Sixteen substitutions in a nanobody against MopA

The target is the molybdenum-pterin-binding protein MopA, from bacteria: MDIKFELRYKIWLDRNGKAFGDGPLELLKNIEKNGSLSKAAKEMNMSYSQAWNLLNTIEKRLGIKLVVSKAGGENGGGSEVTDEAKALMKKYEEFREKVDNSLCSIFNEIFN
The binder is a nanobody, a single antibody domain, and its starting sequence is: QVQLQESGGGLVQAGGSLRLSCAASGSTSSILLIGWYRQAPGKEREQVAGINNDGTTIYADSVKGRFTISRDNDTVYLQMNSLKPEDTAVYYCAALTRVGRGRISGFDYWGQGTQVTVSS

Structure prediction before any mutation:
Amino acid sequence: MDIKFELRYKIWLDRNGKAFGDGPLELLKNIEKNGSLSKAAKEMNMSYSQAWNLLNTIEKRLGIKLVVSKAGGENGGGSEVTDEAKALMKKYEEFREKVDNSLCSIFNEIFN
Amino acid sequence: QVQLQESGGGLVQAGGSLRLSCAASGSTSSILLIGWYRQAPGKEREQVAGINNDGTTIYADSVKGRFTISRDNDTVYLQMNSLKPEDTAVYYCAALTRVGRGRISGFDYWGQGTQVTVSS
Repeated sequence: MDIKFELRYKIWLDRNGKAFGDGPLELLKNIEKNGSLSKAAKEMNMSYSQAWNLLNTIEKRLGIKLVVSKAGGENGGGSEVTDEAKALMKKYEEFREKVDNSLCSIFNEIFN
Repeated sequence: QVQLQESGGGLVQAGGSLRLSCAASGSTSSILLIGWYRQAPGKEREQVAGINNDGTTIYADSVKGRFTISRDNDTVYLQMNSLKPEDTAVYYCAALTRVGRGRISGFDYWGQGTQVTVSS
């Protein structure tokens, strides 16, 4: 077959609507990195209100808190990713790695 | 960016063995699969074998039972046994990579090739 393809796909976890996926994962990773929802939103070219609404929506759908405010200290106030969110993030990352490996094998087998 | 370098080609008599190596460098953590391909003069390039990160392998029917692909970190090997004159070709390795969330490259990363010649 002479046609050459790249593989693109999208996948998410549903619980009465989209409850977790690549976008939420990236936002949470950026919050961990920056300690700030505002800075994390900027890095993703999201408004603060877009990021806040995303978190509120998925927290309601999951039934857990993903981000909490941390009190001011040497670095000032900010945002902190919860232990529940970190556990979900780790499971989702493992899931995505296995999905990528499987899709890569199938893609190579069928389209070479 | 990923760079691939083949080695281990040469001249061998029919029934003999060769072991090819594909050494990967650069952004090797993005590699999801390395495959071996071959091209004889005047023929189209064809898949020989592939191995992904979890060790899953695939082989072309023409080499099953004779060739074995394996991986050690960033180096992939192709053990070629019971070689036949029709195995004569330039052998290339190529990589599929993760280029983003939900994005897997096509076969854009290729080595320069190593010649395998099987004499009768």

Residues are numbered sequentially along each chain as shown, so the nanobody numbers do not follow an antibody scheme. The structures and the binding effects described here are all computed, not measured, and any of them could be wrong.

The site on MopA has two main parts. One is the helix near the end of the chain, where the target's E97, D100, N101, C104, S105, N108 and E109 face the nanobody. The other is the loop running from F5 to Y9, with D22 and E26 nearby. The surface is mixed: acidic and amide side chains surround a less polar patch at C104 and F107.

In the starting model, the nanobody's L32 and L33 (CDR1) and L96 (CDR3) gather around the target's C104. R98 forms salt bridges with the target's E97 and D100, and R103 forms one with E6. Further along CDR3, the backbones of G102 and I104 hydrogen-bond to the backbones of Y9 and L7 in the target loop. CDR2 lies over the helix near N101, S105 and E109. Each variant below changes one residue of the running best, which at first is the starting design.

What happens if the isoleucine at the edge of CDR2 becomes a methionine, I58->M? Predicted binding is essentially unchanged, and the starting design stays the running best. I58 rests against the target's E109, while M58 leans on S105 instead. One modest contact replaces another, and both side chains are hydrophobic, which may be why little changes.

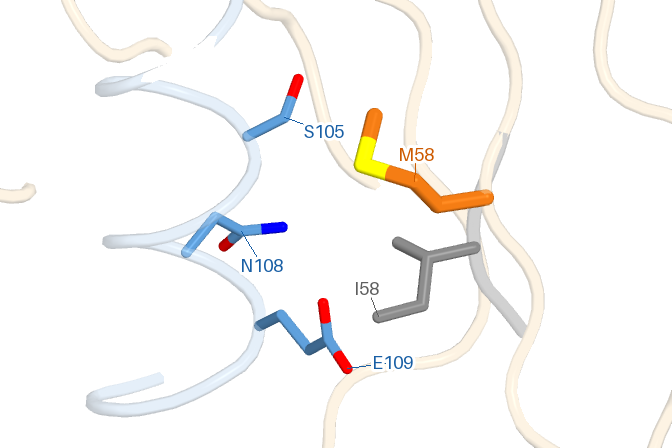
Close-up of I58->M, with the old side chain in gray, the new one in orange, and the target's S105, N108 and E109 in blue. Here and below, any dashes link polar atoms that lie close in one sampled model; the discussion ignores those that don't recur across predictions.

Elsewhere in CDR2, what does swapping an acid for a hydrophobic side chain do, in D54->M? This substitution is expected to help, and the variant becomes the running best. D54 makes only slight contact with the target's N101. M54 lies against both K98 and N101, and the backbone of the neighboring N53 gains a hydrogen bond to N101. The longer side chain probably helps by covering more of the helix.

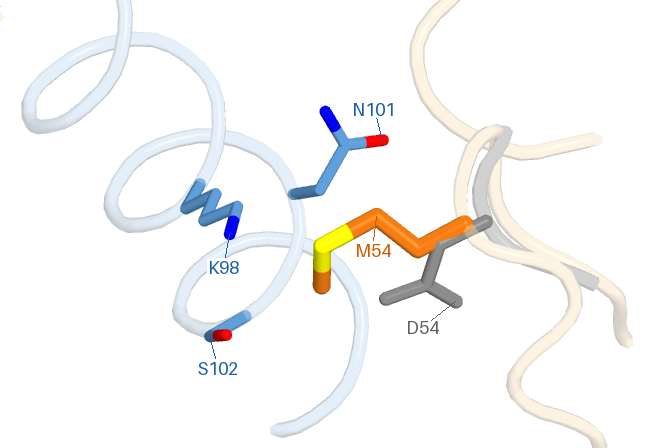
Close-up of D54->M, with the target's K98, N101 and S102.

Late in CDR3, an aromatic ring sits over two target asparagines. What if it becomes an asparagine itself, F107->N? The modelled interaction gets stronger, and N107 is carried forward. F107 covers the target's N108 and N112. In the variant those contacts give way to a hydrogen bond from the backbone of N107 to K4, and L32 loses its touch on D100. One plausible reading is that a large aromatic ring gains little from such polar neighbors.

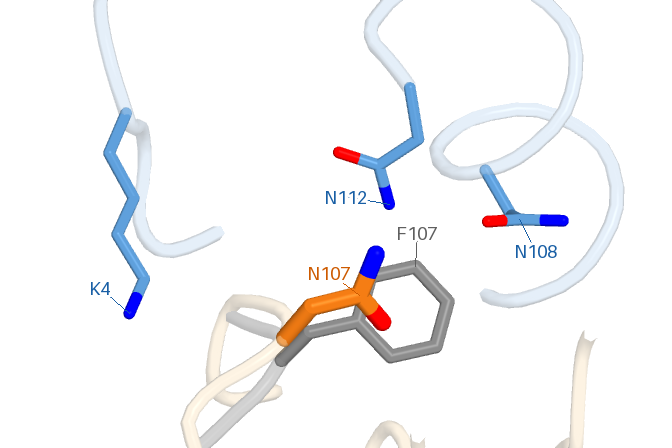
Close-up of F107->N, with the target's K4, N108 and N112.

Does the same position prefer a small, branched side chain, N107->T? Predicted binding stays about level, so N107 is kept. The backbone hydrogen bond to K4 disappears, and T107 only grazes the target's N108 and N112. Meanwhile L32 regains contact with D100, and I104 reaches L103. These gains may offset the loss, which would suggest that the bond to K4 is not essential.

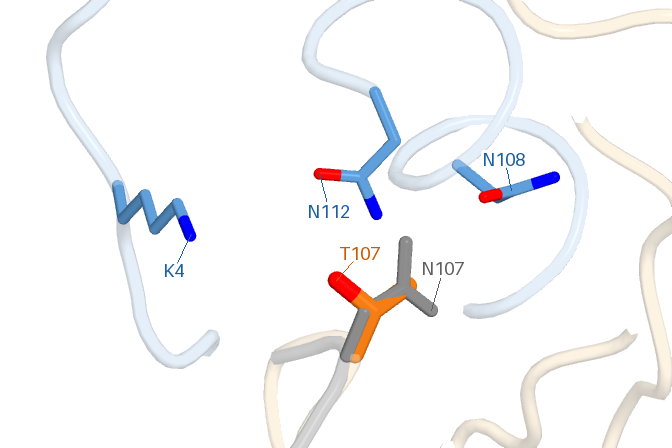
Close-up of N107->T, with the target's K4, N108 and N112.

What does a ring that can hydrogen-bond do in the middle of the interface, in L96->H? It makes no clear difference to predicted binding, and L96 remains. Both side chains touch the target's C104, F107 and N108, and H96 adds a hydrogen bond to N108. L32 also regains D100, and I58 touches S105. On paper these are gains, yet the prediction does not reward them. A likely cost is that histidine is more polar than leucine beside C104 and F107.

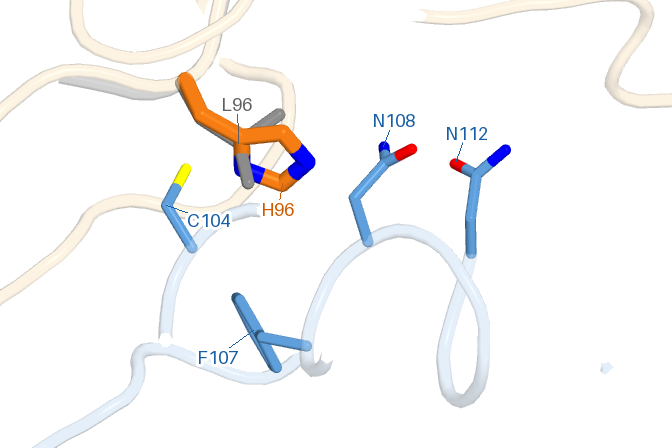
Close-up of L96->H, with the target's C104, F107, N108 and N112.

CDR1 places L33 against the target's C104, S105 and N108. Can that spot take a negative charge, L33->D? Predicted binding is sharply reduced, and the running best does not change. The model no longer settles on a reliable placement for this variant, so there are no new contacts to interpret. The likeliest reason is that a charged side chain is a poor replacement for a hydrophobic one next to C104.

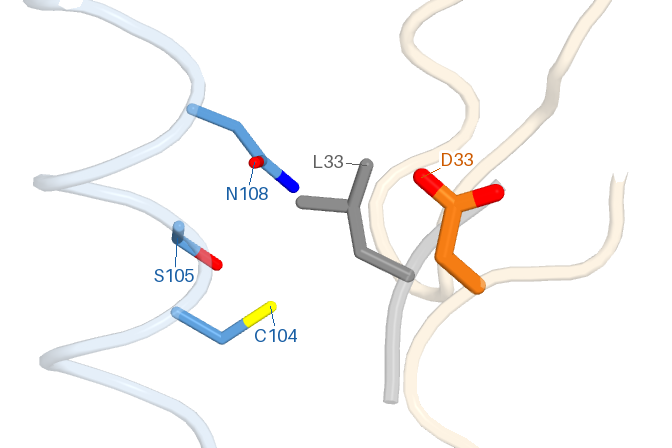
Close-up of L33->D, with the target's C104, S105 and N108.

At the tip of CDR3, G102 pairs with the target's Y9 through its backbone. What if it gains a large aromatic side chain, G102->F? This is expected to hurt badly, and glycine stays. The contacts alone would not suggest it: the backbone pairing with Y9 survives, F102 adds contacts with K10 and D22, and L32, R101 and R103 each pick up an interaction as well. The model's contacts do not explain the drop.

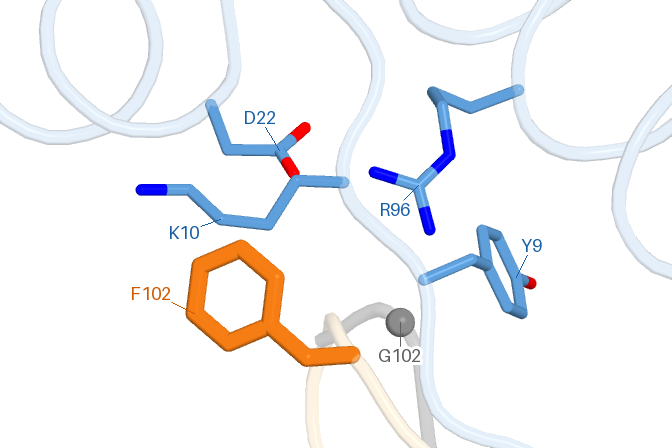
Close-up of G102->F, with the target's Y9, K10, D22 and R96.

R98 forms salt bridges with the target's E97 and D100. What follows from reversing its charge, R98->E? The modelled interaction becomes far weaker, and R98 is retained. No trustworthy arrangement at the site emerges for the variant. Charge offers a simple explanation: a glutamate here would face two acidic residues, so attraction would turn into repulsion.

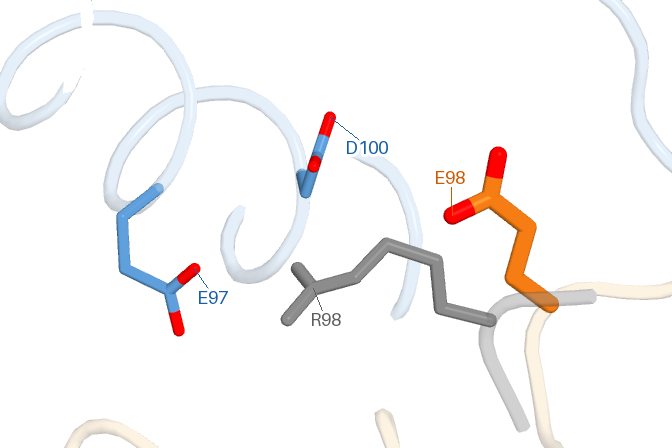
Close-up of R98->E, laid onto the earlier design's pose, with the target's E97 and D100.

Would a smaller side chain than phenylalanine suit the CDR3 tip, as in G102->V? Predicted binding again falls steeply, and the running best keeps its glycine. The backbone pairing with Y9 persists, and V102 also touches Y9 with its side chain. L32, M54 and R101 gain contacts with D100, S102 and R96 respectively, while L96 loses F107. That single loss seems too small to account for the result, which the contacts leave largely unexplained.

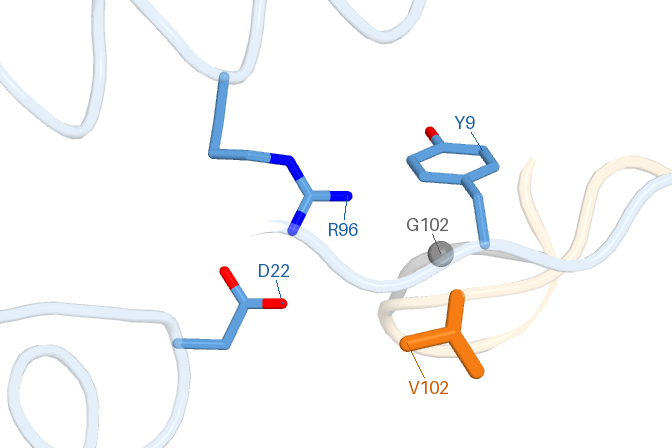
Close-up of G102->V, with the target's Y9, D22 and R96.

Back in CDR1, L32 sits beside L33 and touches the target's C104. Can a small polar residue do its job, in L32->S? It is expected to hurt severely, so L32 stays. The variant has no dependable predicted pose, and its contacts cannot be compared. Serine is both smaller and more polar than leucine, so it would probably give up much of the hydrophobic contact with C104.

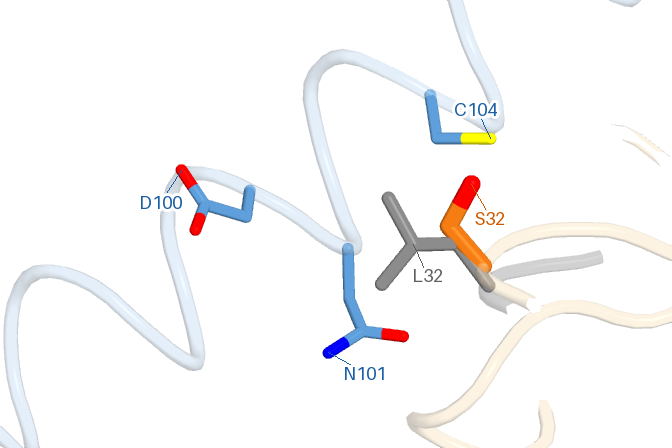
Close-up of L32->S, laid onto the earlier design's pose, with the target's D100, N101 and C104.

If a charge fails at position 33, might a bulkier, partly polar ring do better, L33->H? Predicted binding is still reduced, though less drastically than with aspartate, and the leucine is kept. H33 holds on to the target's C104 and N108 but loses S105. Around it, I58 comes away from E109 and L96 from F107. Histidine can fill some of the space, but it is probably too polar to replace leucine fully.

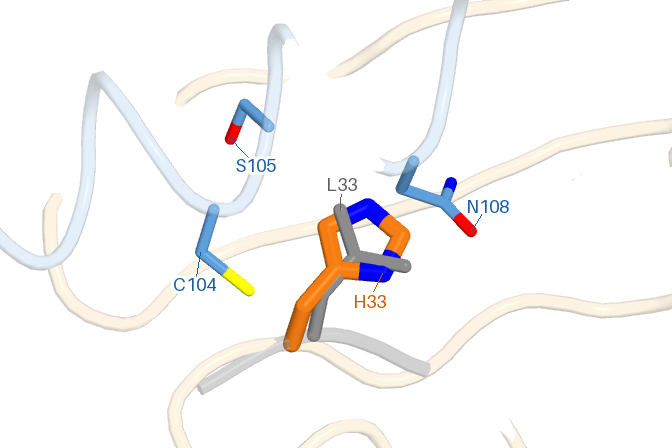
Close-up of L33->H, with the target's C104, S105 and N108.

What if the CDR2 edge carries a polar amide, I58->N? Predicted binding is about the same, and I58 remains in the running best. The contact with the target's E109 goes, N58 makes only a slight approach to N108, and the nanobody's Q47 loses its hydrogen bond to N108. That so little follows from these losses suggests the edge contributes only modestly.

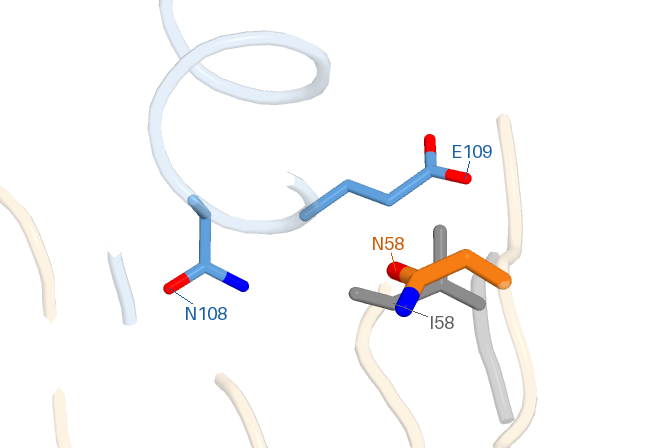
Close-up of I58->N, with the target's N108 and E109.

Does a long, positively charged side chain find more to hold at the end of CDR3, in N107->K? The prediction barely moves, and N107 is carried on. The backbone hydrogen bond to K4 is lost, but K107 lies against the target's N112 and hydrogen-bonds to it, and L32 touches D100 again. One set of polar contacts appears to stand in for another.

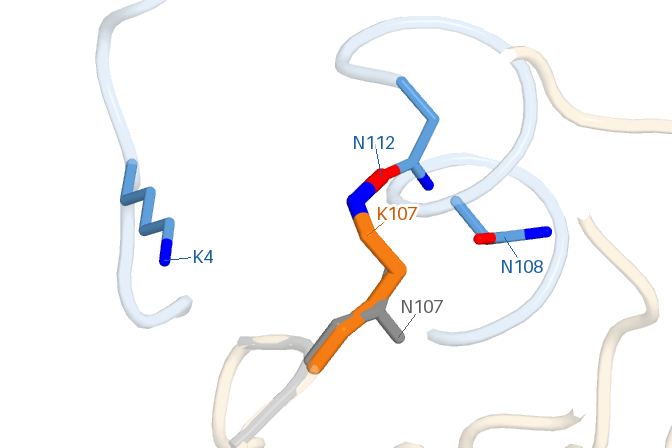
Close-up of N107->K, with the target's K4, N108 and N112.

Position 33 has now seen a charge and a ring. Is it enough to stay nonpolar but shrink, as in L33->A? Predicted binding drops heavily, and L33 stays in place. The model again gives no pose firm enough to read contacts from. Alanine keeps the nonpolar character but has much less side chain, so size probably matters here as well as polarity.

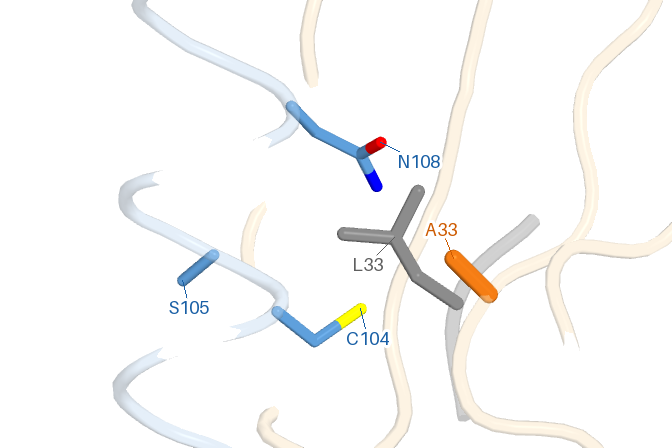
Close-up of L33->A, with the target's C104, S105 and N108.

L96 lies over the target's C104, F107 and N108. What does a longer, unbranched hydrophobic side chain do there, in L96->M? Predicted binding is improved, and M96 joins the running best. M96 touches the same three target residues, while the nanobody's Y37 loses its hydrogen bond to N108. The contact list therefore shows no gain. Methionine's flexibility may let it fit this patch better, but that is only a guess.

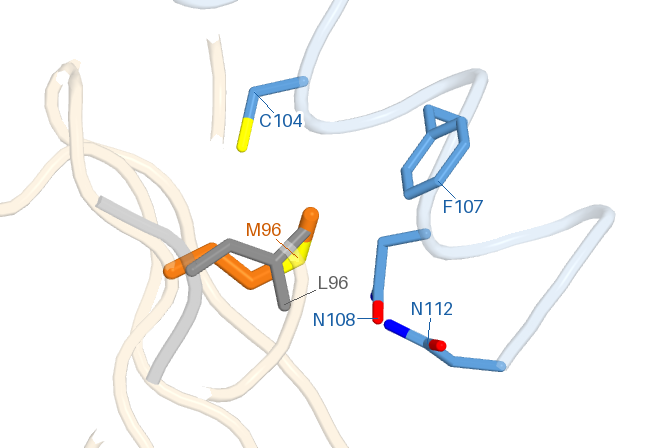
Close-up of L96->M, with the target's C104, F107, N108 and N112.

Finally, could a lysine at the CDR2 edge make use of the acidic E109, I58->K? Predicted binding is unchanged to any meaningful degree, and I58 is kept. K58 rests against E109 much as isoleucine does, and the model shows no salt bridge between them. Without that pairing, the added charge seems to bring little.

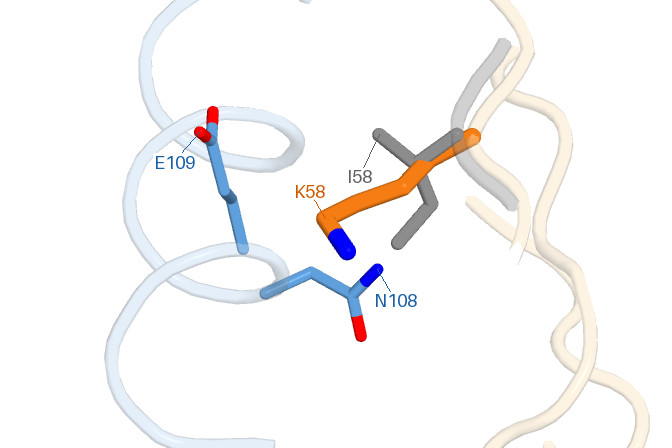
Close-up of I58->K, with the target's N108 and E109.

The overall best is therefore the starting design with D54->M/F107->N/L96->M, and its predicted binding is much stronger than the start's: QVQLQESGGGLVQAGGSLRLSCAASGSTSSILLIGWYRQAPGKEREQVAGINNMGTTIYADSVKGRFTISRDNDTVYLQMNSLKPEDTAVYYCAAMTRVGRGRISGNDYWGQGTQVTVSS

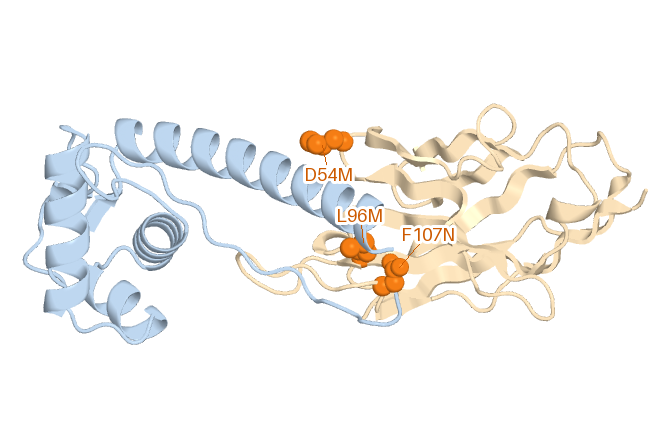
The whole final complex, with the target in pale blue, the binder in pale orange, and the side chains that differ from the start as orange spheres.

What does this site want from a binder? The predictions favor a hydrophobic center against the target's C104. Leucine at 33 is the clearest case, since aspartate, histidine and alanine are all predicted to be worse: the side chain should be both nonpolar and large enough. Leucine at 32 looks similarly important, though only serine was tried. At 96, methionine is favored over leucine, while histidine merely matches leucine despite an extra hydrogen bond.

Around that center, charge should complement the target. R98 answers the acidic E97 and D100, and a negative charge there is best avoided. R103 with E6, and R101 with D22 and E26, follow the same logic in the final model, although neither arginine was varied. At the CDR3 tip, G102 is best left as glycine: both larger residues tried are predicted to do much worse, even with the backbone pairing to Y9 intact.

The edges are more forgiving. At 54, methionine over K98 and N101 is favored over aspartate. At 107, asparagine is favored over phenylalanine, with threonine and lysine about as good as asparagine, so the aromatic ring is the one to avoid. Position 58 accepts isoleucine, methionine, asparagine or lysine with little predicted change, which leaves it free for other design needs. A last caution comes from G102 and L96: a longer list of contacts does not guarantee a better prediction, and a better prediction does not always come with one.